# Shaping a nanobody against a DUF5615 protein

The target is a bacterial DUF5615 domain-containing protein: MKIKLYLNENLSDDIAKRLRADGIDAVSSHETGMDTRDDHTQMQFAVSRERAIVSINKKDFIRIHLEYLKNGREHWGVILSNDIDHSVIYRRLLRLVGMLQADDIKNQLRRLHDFRR

The starting nanobody, numbered sequentially along its chain: QVQLVESGGGVVQPGRSLRLSCAASGSTSNIITMGWYRQAPGKQRELVASISRVAGFTNYADSVKGRFTISRDNSKNTMYLQMNSLKPEDTAVYYCYAQYLVEDDSDDLDVDMYWGQGTQVTVSS

The two are predicted to dock like this:
Amino acid sequence: MKIKLYLNENLSDDIAKRLRADGIDAVSSHETGMDTRDDHTQMQFAVSRERAIVSINKKDFIRIHLEYLKNGREHWGVILSNDIDHSVIYRRLLRLVGMLQADDIKNQLRRLHDFRR
Amino acid sequence: QVQLVESGGGVVQPGRSLRLSCAASGSTSNIITMGWYRQAPGKQRELVASISRVAGFTNYADSVKGRFTISRDNSKNTMYLQMNSLKPEDTAVYYCYAQYLVEDDSDDLDVDMYWGQGTQVTVSS
């Protein structure tokens, strides 16, 4: 199963568009009208669509991930990035999706930094 | 802070079983998830199985589902990988890992990965 992505509102929807041109199933919070909703609501939406959520808001999404684990709630992955150039984020997302399947990241928290190069 | 020690690797015939162990010592309260990666010669390291410390959620690579079982012993800080119905393609170095909660200098939270030394599993006729 291929990873499906949901990009949080701090990321340009251009990243999602480029990923889709590469054949990756990616959407942004801007494209789904979720960009004004709080982080928990966006997380619930991503989970309902079987999508890994991508964010530069590491503190808030680490806390959400830990809350999900504590409460026995499943999710389709949390992917964290530093606040870096969006072309670099795009390239690392390409690498991540090329190396992993959806089951590899389910209920996991991963760093895009680990997919540099 | 945390040390991971693997054991249980070896050479076995196809269809047989092995049980890997990973003992964690030190300050284990910051561990979020533990598991196993493997690396075959000339290949990238790939996830085999993982188990979250608190919730007990498990992940398995498709290639091992139904044959491998990850578990933990809460009383010994030890994680196990029961590998049944072993195949030649399971030949690899198996690494225990732990995902670790860290705090960076800017008051932000982050995570990092710690690895054991690896244990060789060889499945051949």

All structures here are predictions, and every binding outcome is computed from them rather than measured.

## Contacts across the CDR loops

What does I32S/F57D/D112M do? The binder's Ile32 in CDR1 rests on target Leu66, and its Asp112 in CDR3 forms a salt bridge with target Arg111. Its Phe57 in CDR2 lies across target Leu69, Gly72, Arg73, Glu74 and Asn107.

Result: Predicted binding is greatly reduced, and the mutant cannot be placed reliably on the target. Giving up hydrophobic packing and a charge pair together is probably too costly.

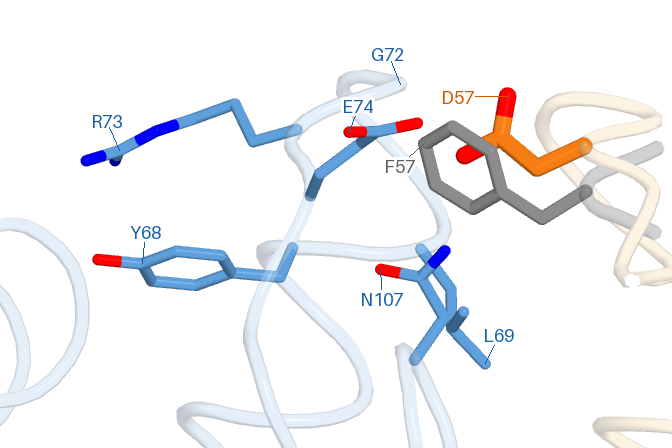
F57D near target Leu69, Gly72, Arg73, Glu74 and Asn107, with the old side chain gray, the new one orange and target residues blue. Only one of the repeated predictions is pictured each time, with dashes for its possible hydrogen bonds; only those that persist from model to model count as bonds in the text.

How does I32L/D107F/D110N compare with the start? Binder Ile32 touches target Leu66. In CDR3, Asp107 grazes target Lys59, while Asp110 lies against target Lys58 in a salt bridge.

Result: The mutant underperforms badly in silico, with no trustworthy binding geometry. Neutralizing the partner of Lys58 may contribute, but the mutations cannot be separated.

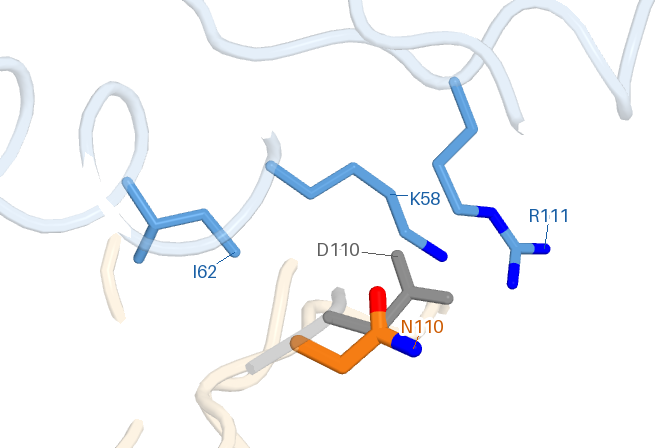
D110N beside target Lys58, Ile62 and Arg111.

What follows from T33P/S50R/Y97N? These binder positions all face target Gln108: Ser50 in CDR2 hydrogen-bonds to it, while Thr33 in CDR1 and Tyr97 in CDR3 only brush it.

Result: There is a large predicted loss, and the docking is uncertain. Arginine may crowd the space that serine fits, and proline may distort CDR1.

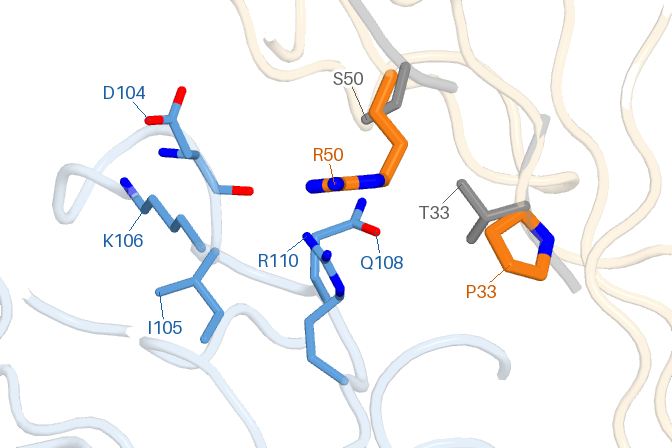
S50R and T33P, laid onto the earlier pose, near target Asp104, Gln108 and Arg110.

## Along CDR3

What happens with M113Y? The binder's Met113, in CDR3, has no lasting contact with the target.

Result: Predicted binding is greatly improved, and this mutant replaces the start as the working design. Tyr113 lies against target Arg111. An aromatic ring suits arginine's flat, positively charged end, which likely explains the gain.

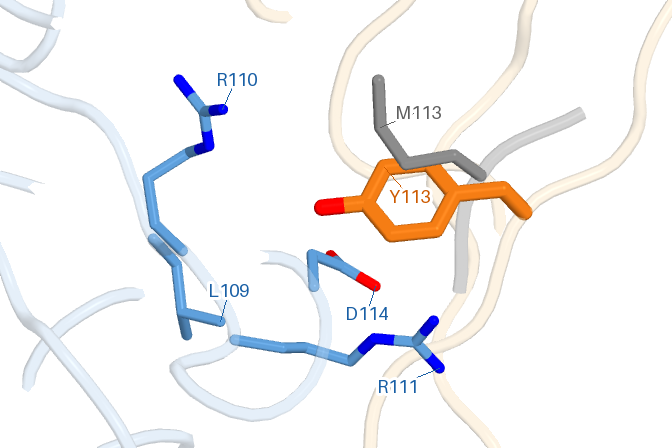
M113Y with target Leu109, Arg110, Arg111 and Asp114.

What is the effect of S106D? Ser106 is also in CDR3 and also lacks a steady partner on the target.

Result: Predicted binding is essentially unchanged, and the working design keeps serine. The aspartate finds no partner either, so its charge presumably adds little.

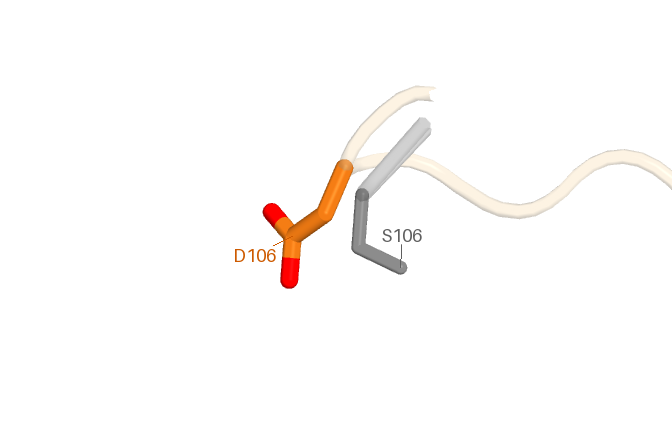
S106D, with no target residue close enough to be drawn.

## The Leu66 helix and the Gln108 strand of the target

How does N30D/A55V/L101Y fare? Binder Asn30 in CDR1 makes no regular contact, Ala55 in CDR2 touches target Leu69, and Leu101 in CDR3 sits on target Leu66.

Result: The combination is predicted to diminish binding sharply and is set aside. Asp30 remains unengaged, Val55 meets target Leu69 and Gly72, Tyr101 stays on target Leu66, and binder Val111 gains target Ile62. These contacts do not explain the loss.

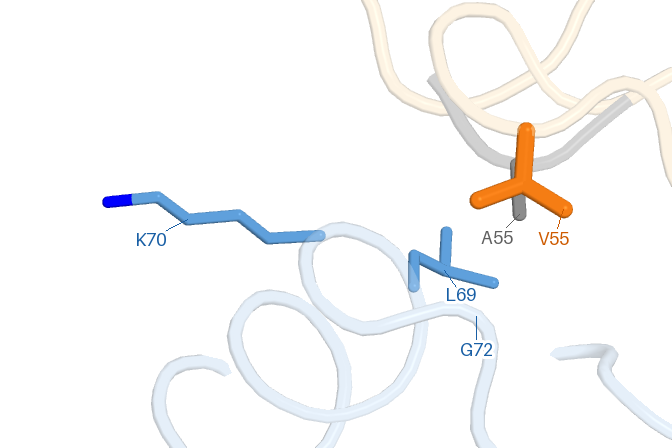
A55V next to target Leu69, Lys70 and Gly72.

What comes of S50T/Q99T/V111E? Binder Ser50 hydrogen-bonds to target Gln108, and Gln99 in CDR3 to the backbone of target Leu109. The binder's Val111 nestles against target Leu109 and Arg111, with a backbone hydrogen bond to the latter.

Result: Predicted binding falls steeply, and no dependable complex emerges. Threonine may be too short to stand in for Gln99, and glutamate brings charge to a partly hydrophobic spot.

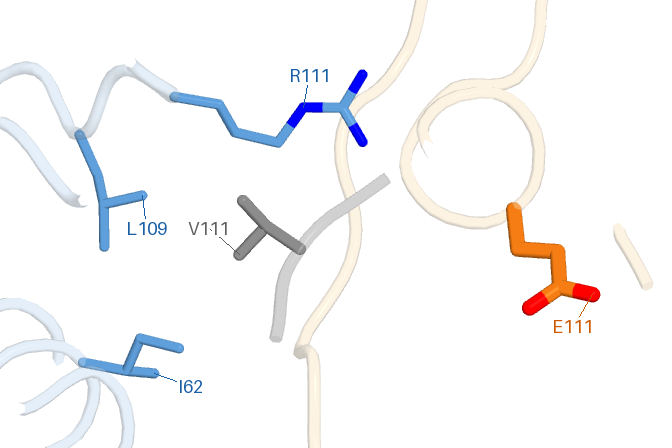
V111E, laid onto the earlier pose, among target Ile62, Leu109 and Arg111.

## The target's basic patch

What does D107G change? In the working design, Asp107 of CDR3 forms salt bridges with target Lys59 and Arg63.

Result: Predicted binding stays about level, and the mutation is not adopted. Gly107 loses those contacts, but binder Asp108 now pairs with target Lys59, which may compensate.

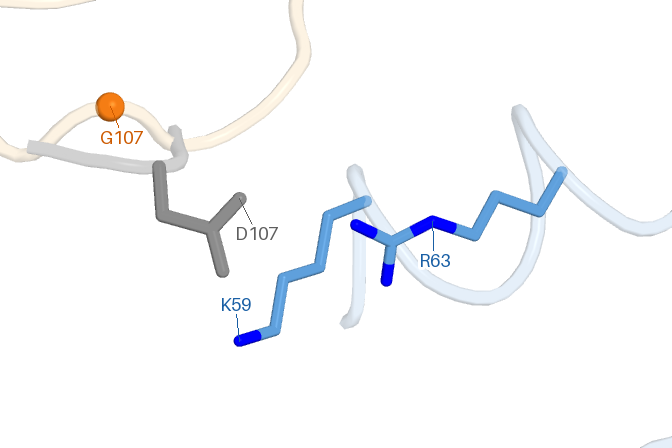
D107G facing target Lys59 and Arg63.

Where does S50L/D110N/V111S lead? It alters binder Ser50, hydrogen-bonded to target Gln108; binder Asp110, paired with target Lys58; and binder Val111, seated on target Leu109 and Arg111.

Result: The predicted loss is large, and the nanobody has no credible placement. Leucine lacks serine's hydroxyl, asparagine lacks aspartate's charge, and serine offers less nonpolar surface than valine. Any of these could matter.

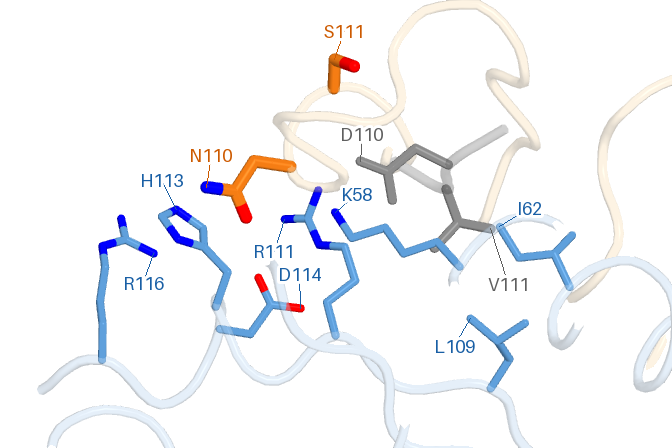
V111S and D110N, laid onto the earlier pose, near target Lys58, Ile62, Leu109 and Arg111.

## The target's helical face and adjoining loop

How does the interface respond to S52A? Binder Ser52, in CDR2, sits against target Leu69.

Result: The mutant performs about the same in silico, so serine stays. Alanine keeps the Leu69 contact, suggesting that the hydroxyl contributes little beside this nonpolar residue.

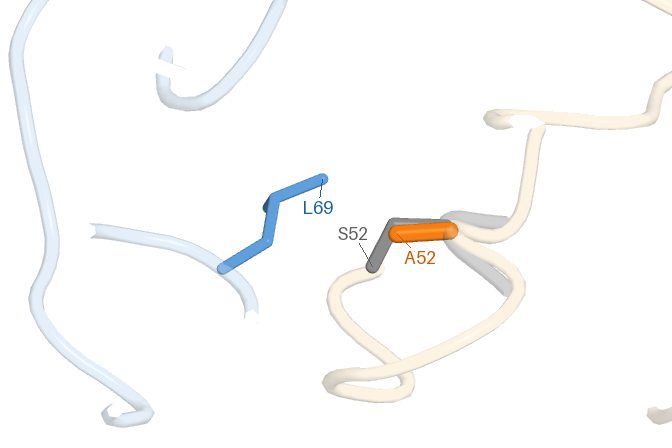
S52A beside target Leu69.

What about I32V alone? The binder's Ile32 rests on target Leu66, and valine is one carbon smaller.

Result: Predicted binding is strongly reduced. Val32 still touches Leu66, but binder Asp107 loses its salt bridges to target Lys59 and Arg63, and binder Leu109 parts from that arginine. The smaller side chain may subtly change how the nanobody sits on the helix, though the local contact offers no explanation.

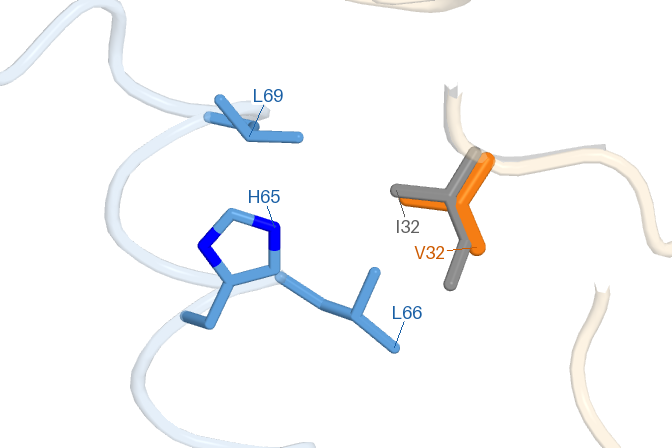
I32V with target His65, Leu66 and Leu69.

What do T33S/L101Y/D107G do together? Binder Thr33 skims target Gln108, binder Leu101 contacts target Leu66, and binder Asp107 pairs with target Lys59 and Arg63.

Result: This mutant outperforms the working design in silico and takes its place. Ser33 has no steady contact, Tyr101 lies on Leu66, and Gly107 only grazes Lys59 and Arg63. Binder Val111 trades its packing on target Arg111 for target Ile62. Since D107G alone is neutral, the broader ring at 101 is a plausible contributor, but this mutant does not isolate it.

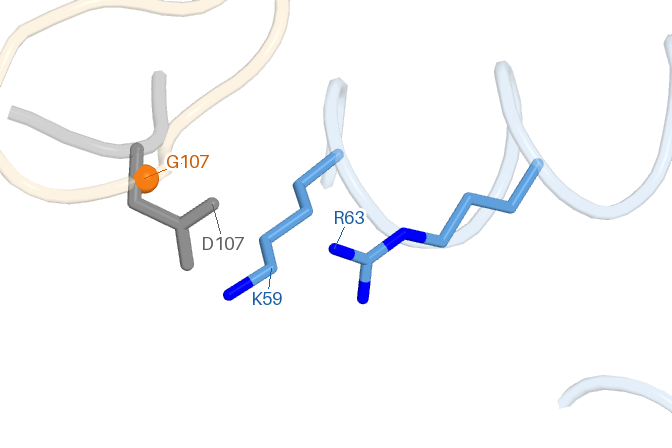
D107G near target Lys59 and Arg63.

How does F57Y/Y101R/L109P perform? Binder Phe57 covers target Leu69, Gly72, Arg73, Glu74 and Asn107, and binder Tyr101 sits on target Leu66. Leu109 of CDR3 lies along target Lys59, Ile62 and Arg63.

Result: Predicted binding drops far, and the nanobody shifts position. Tyr57 retains only Gly72, Arg101 scarcely reaches Leu66, and Pro109 retains only Lys59. Binder Tyr113 leaves target Arg111, and new framework contacts with target Asp104 and Met99 do not make up the difference. Poorer hydrophobic coverage of the helix is a likely cause.

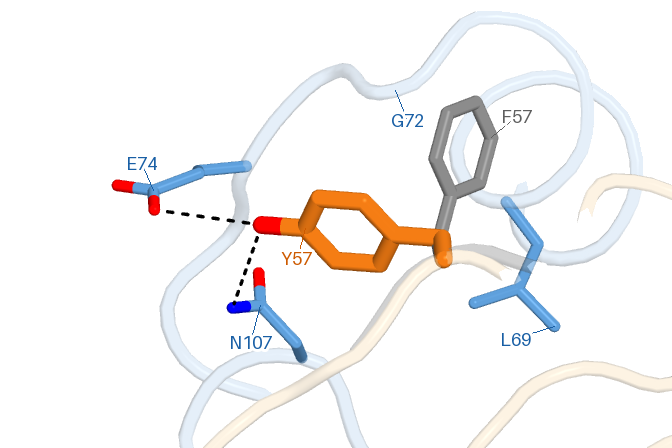
F57Y, with the old binder laid onto the new pose, near target Leu69, Gly72, Glu74 and Asn107.

What does the reversal Y101L show? Binder Tyr101 rests on target Leu66, as the original leucine does in the start.

Result: Predicted binding is reduced, so tyrosine stays. Leucine still meets Leu66 and binder Val111 regains target Arg111, but binder Leu109 loses target Arg63. This single change shows that the predictions prefer tyrosine in this background, perhaps because its ring fills the space along the helix better. The loss with N30D/A55V/L101Y therefore probably reflects the other mutations or their context.

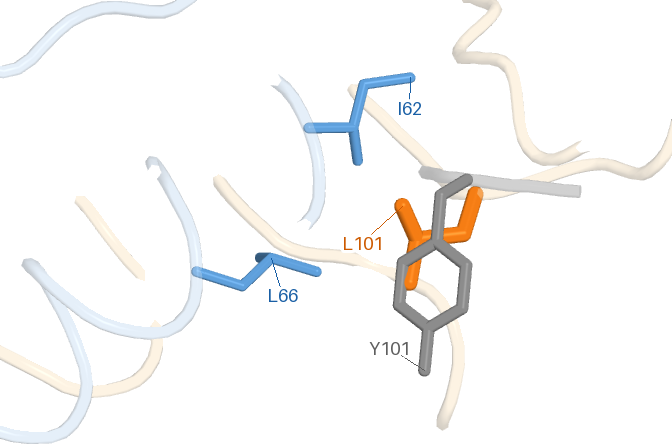
Y101L beside target Ile62 and Leu66.

What is the outcome of I32L/F57T/D112K? Binder Ile32 contacts target Leu66, binder Phe57 spans the patch around target Gly72, and binder Asp112 pairs with target Arg111.

Result: The mutant underperforms by a wide margin in silico. Leu32 reaches target Leu66 and Leu69, but Thr57 hardly meets target Gly72 and Glu74, and Lys112 merely brushes Arg111. Binder Asp110 stops packing on target Lys58, while binder Asp62 comes near the like-charged target Asp103. The missing ring and the reversed charge are both plausible causes.

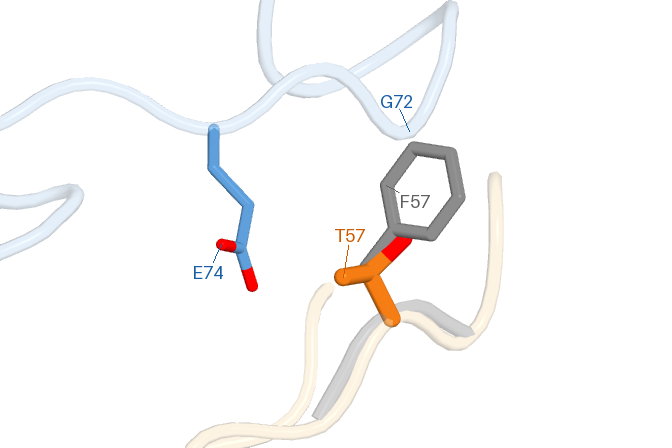
F57T, with the old binder laid onto the new pose, near target Gly72 and Glu74.

What does V54I do? Binder Val54, in CDR2, makes only glancing contact with target Leu69 and Lys70.

Result: Predicted binding hardly moves, and valine is kept. Isoleucine touches the same residues just as lightly, so an extra carbon apparently does not close the gap.

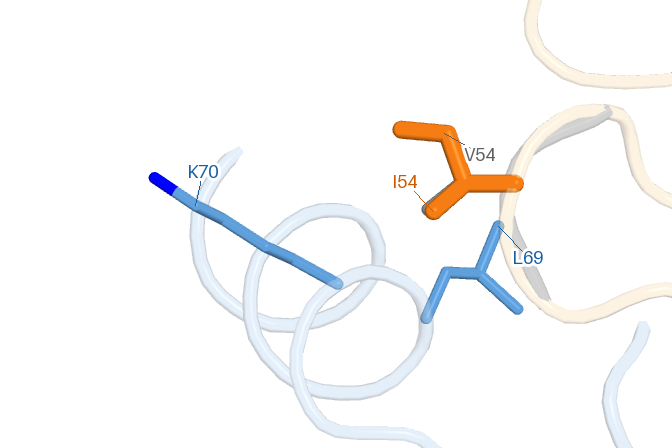
V54I near target Leu69 and Lys70.

How does V54Y/A55V/V102T compare? Binder Val54 skims target Leu69 and Lys70, binder Ala55 touches target Leu69, and Val102 in CDR3 has no steady partner.

Result: The combination is predicted to boost binding and becomes the working design. Tyr54 settles against Leu69 and Lys70, Val55 contacts target Gly72, and Thr102 stays unengaged. Binder Tyr101 adds target Ile62, and binder Val111 packs on target Arg111 again. Tyrosine may supply the reach that isoleucine lacks at 54, though no single mutation can take the credit.

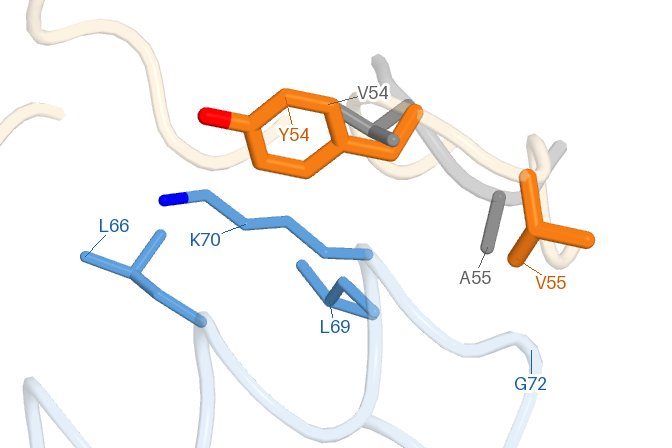
V54Y and A55V with target Leu66, Leu69, Lys70 and Gly72.

## The whole interface

The best design carries T33S/V54Y/A55V/L101Y/V102T/D107G/M113Y. It far outperforms the start in silico, and its interface is modelled with confidence.

Its sequence: QVQLVESGGGVVQPGRSLRLSCAASGSTSNIISMGWYRQAPGKQRELVASISRYVGFTNYADSVKGRFTISRDNSKNTMYLQMNSLKPEDTAVYYCYAQYYTEDDSGDLDVDYYWGQGTQVTVSS

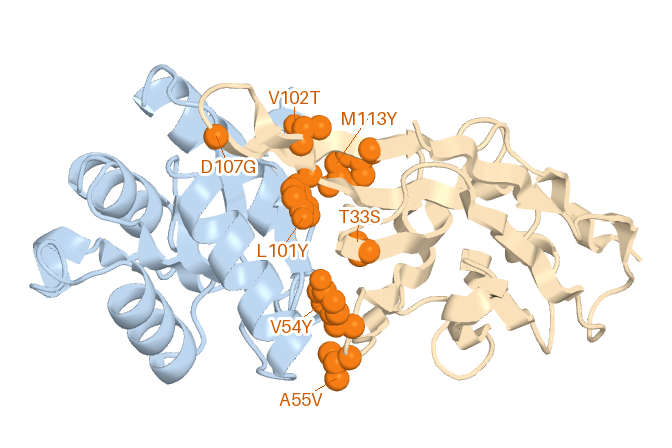
The final complex, with the target pale blue, the binder pale orange and side chains that differ from the start as orange spheres.

The predictions favor a binder that covers target Ile62, Leu66 and Leu69 with hydrophobic and aromatic side chains, here the binder's Ile32, Tyr54, Tyr101 and Leu109. Its Phe57 extends that cover onto the adjoining loop. Single mutations support isoleucine over valine at binder position 32, tyrosine over leucine at 101, and tyrosine over methionine at 113, beside target Arg111.

Along the target's strand and the residues leading into it, the favored designs keep hydrogen bonds from binder Ser50, Asn59 and Gln99, with a compact, nonpolar Val111. They also keep binder Asp110 and Asp112 opposite target Lys58 and Arg111. Binder positions 52, 106 and 107 tolerate the single changes tried.

The predictions disfavor mutants that replace binder Phe57, enlarge Ser50, make Val111 polar or remove the negative charge at 110 or 112. Each of these changes appears only alongside others, so its individual cost remains uncertain.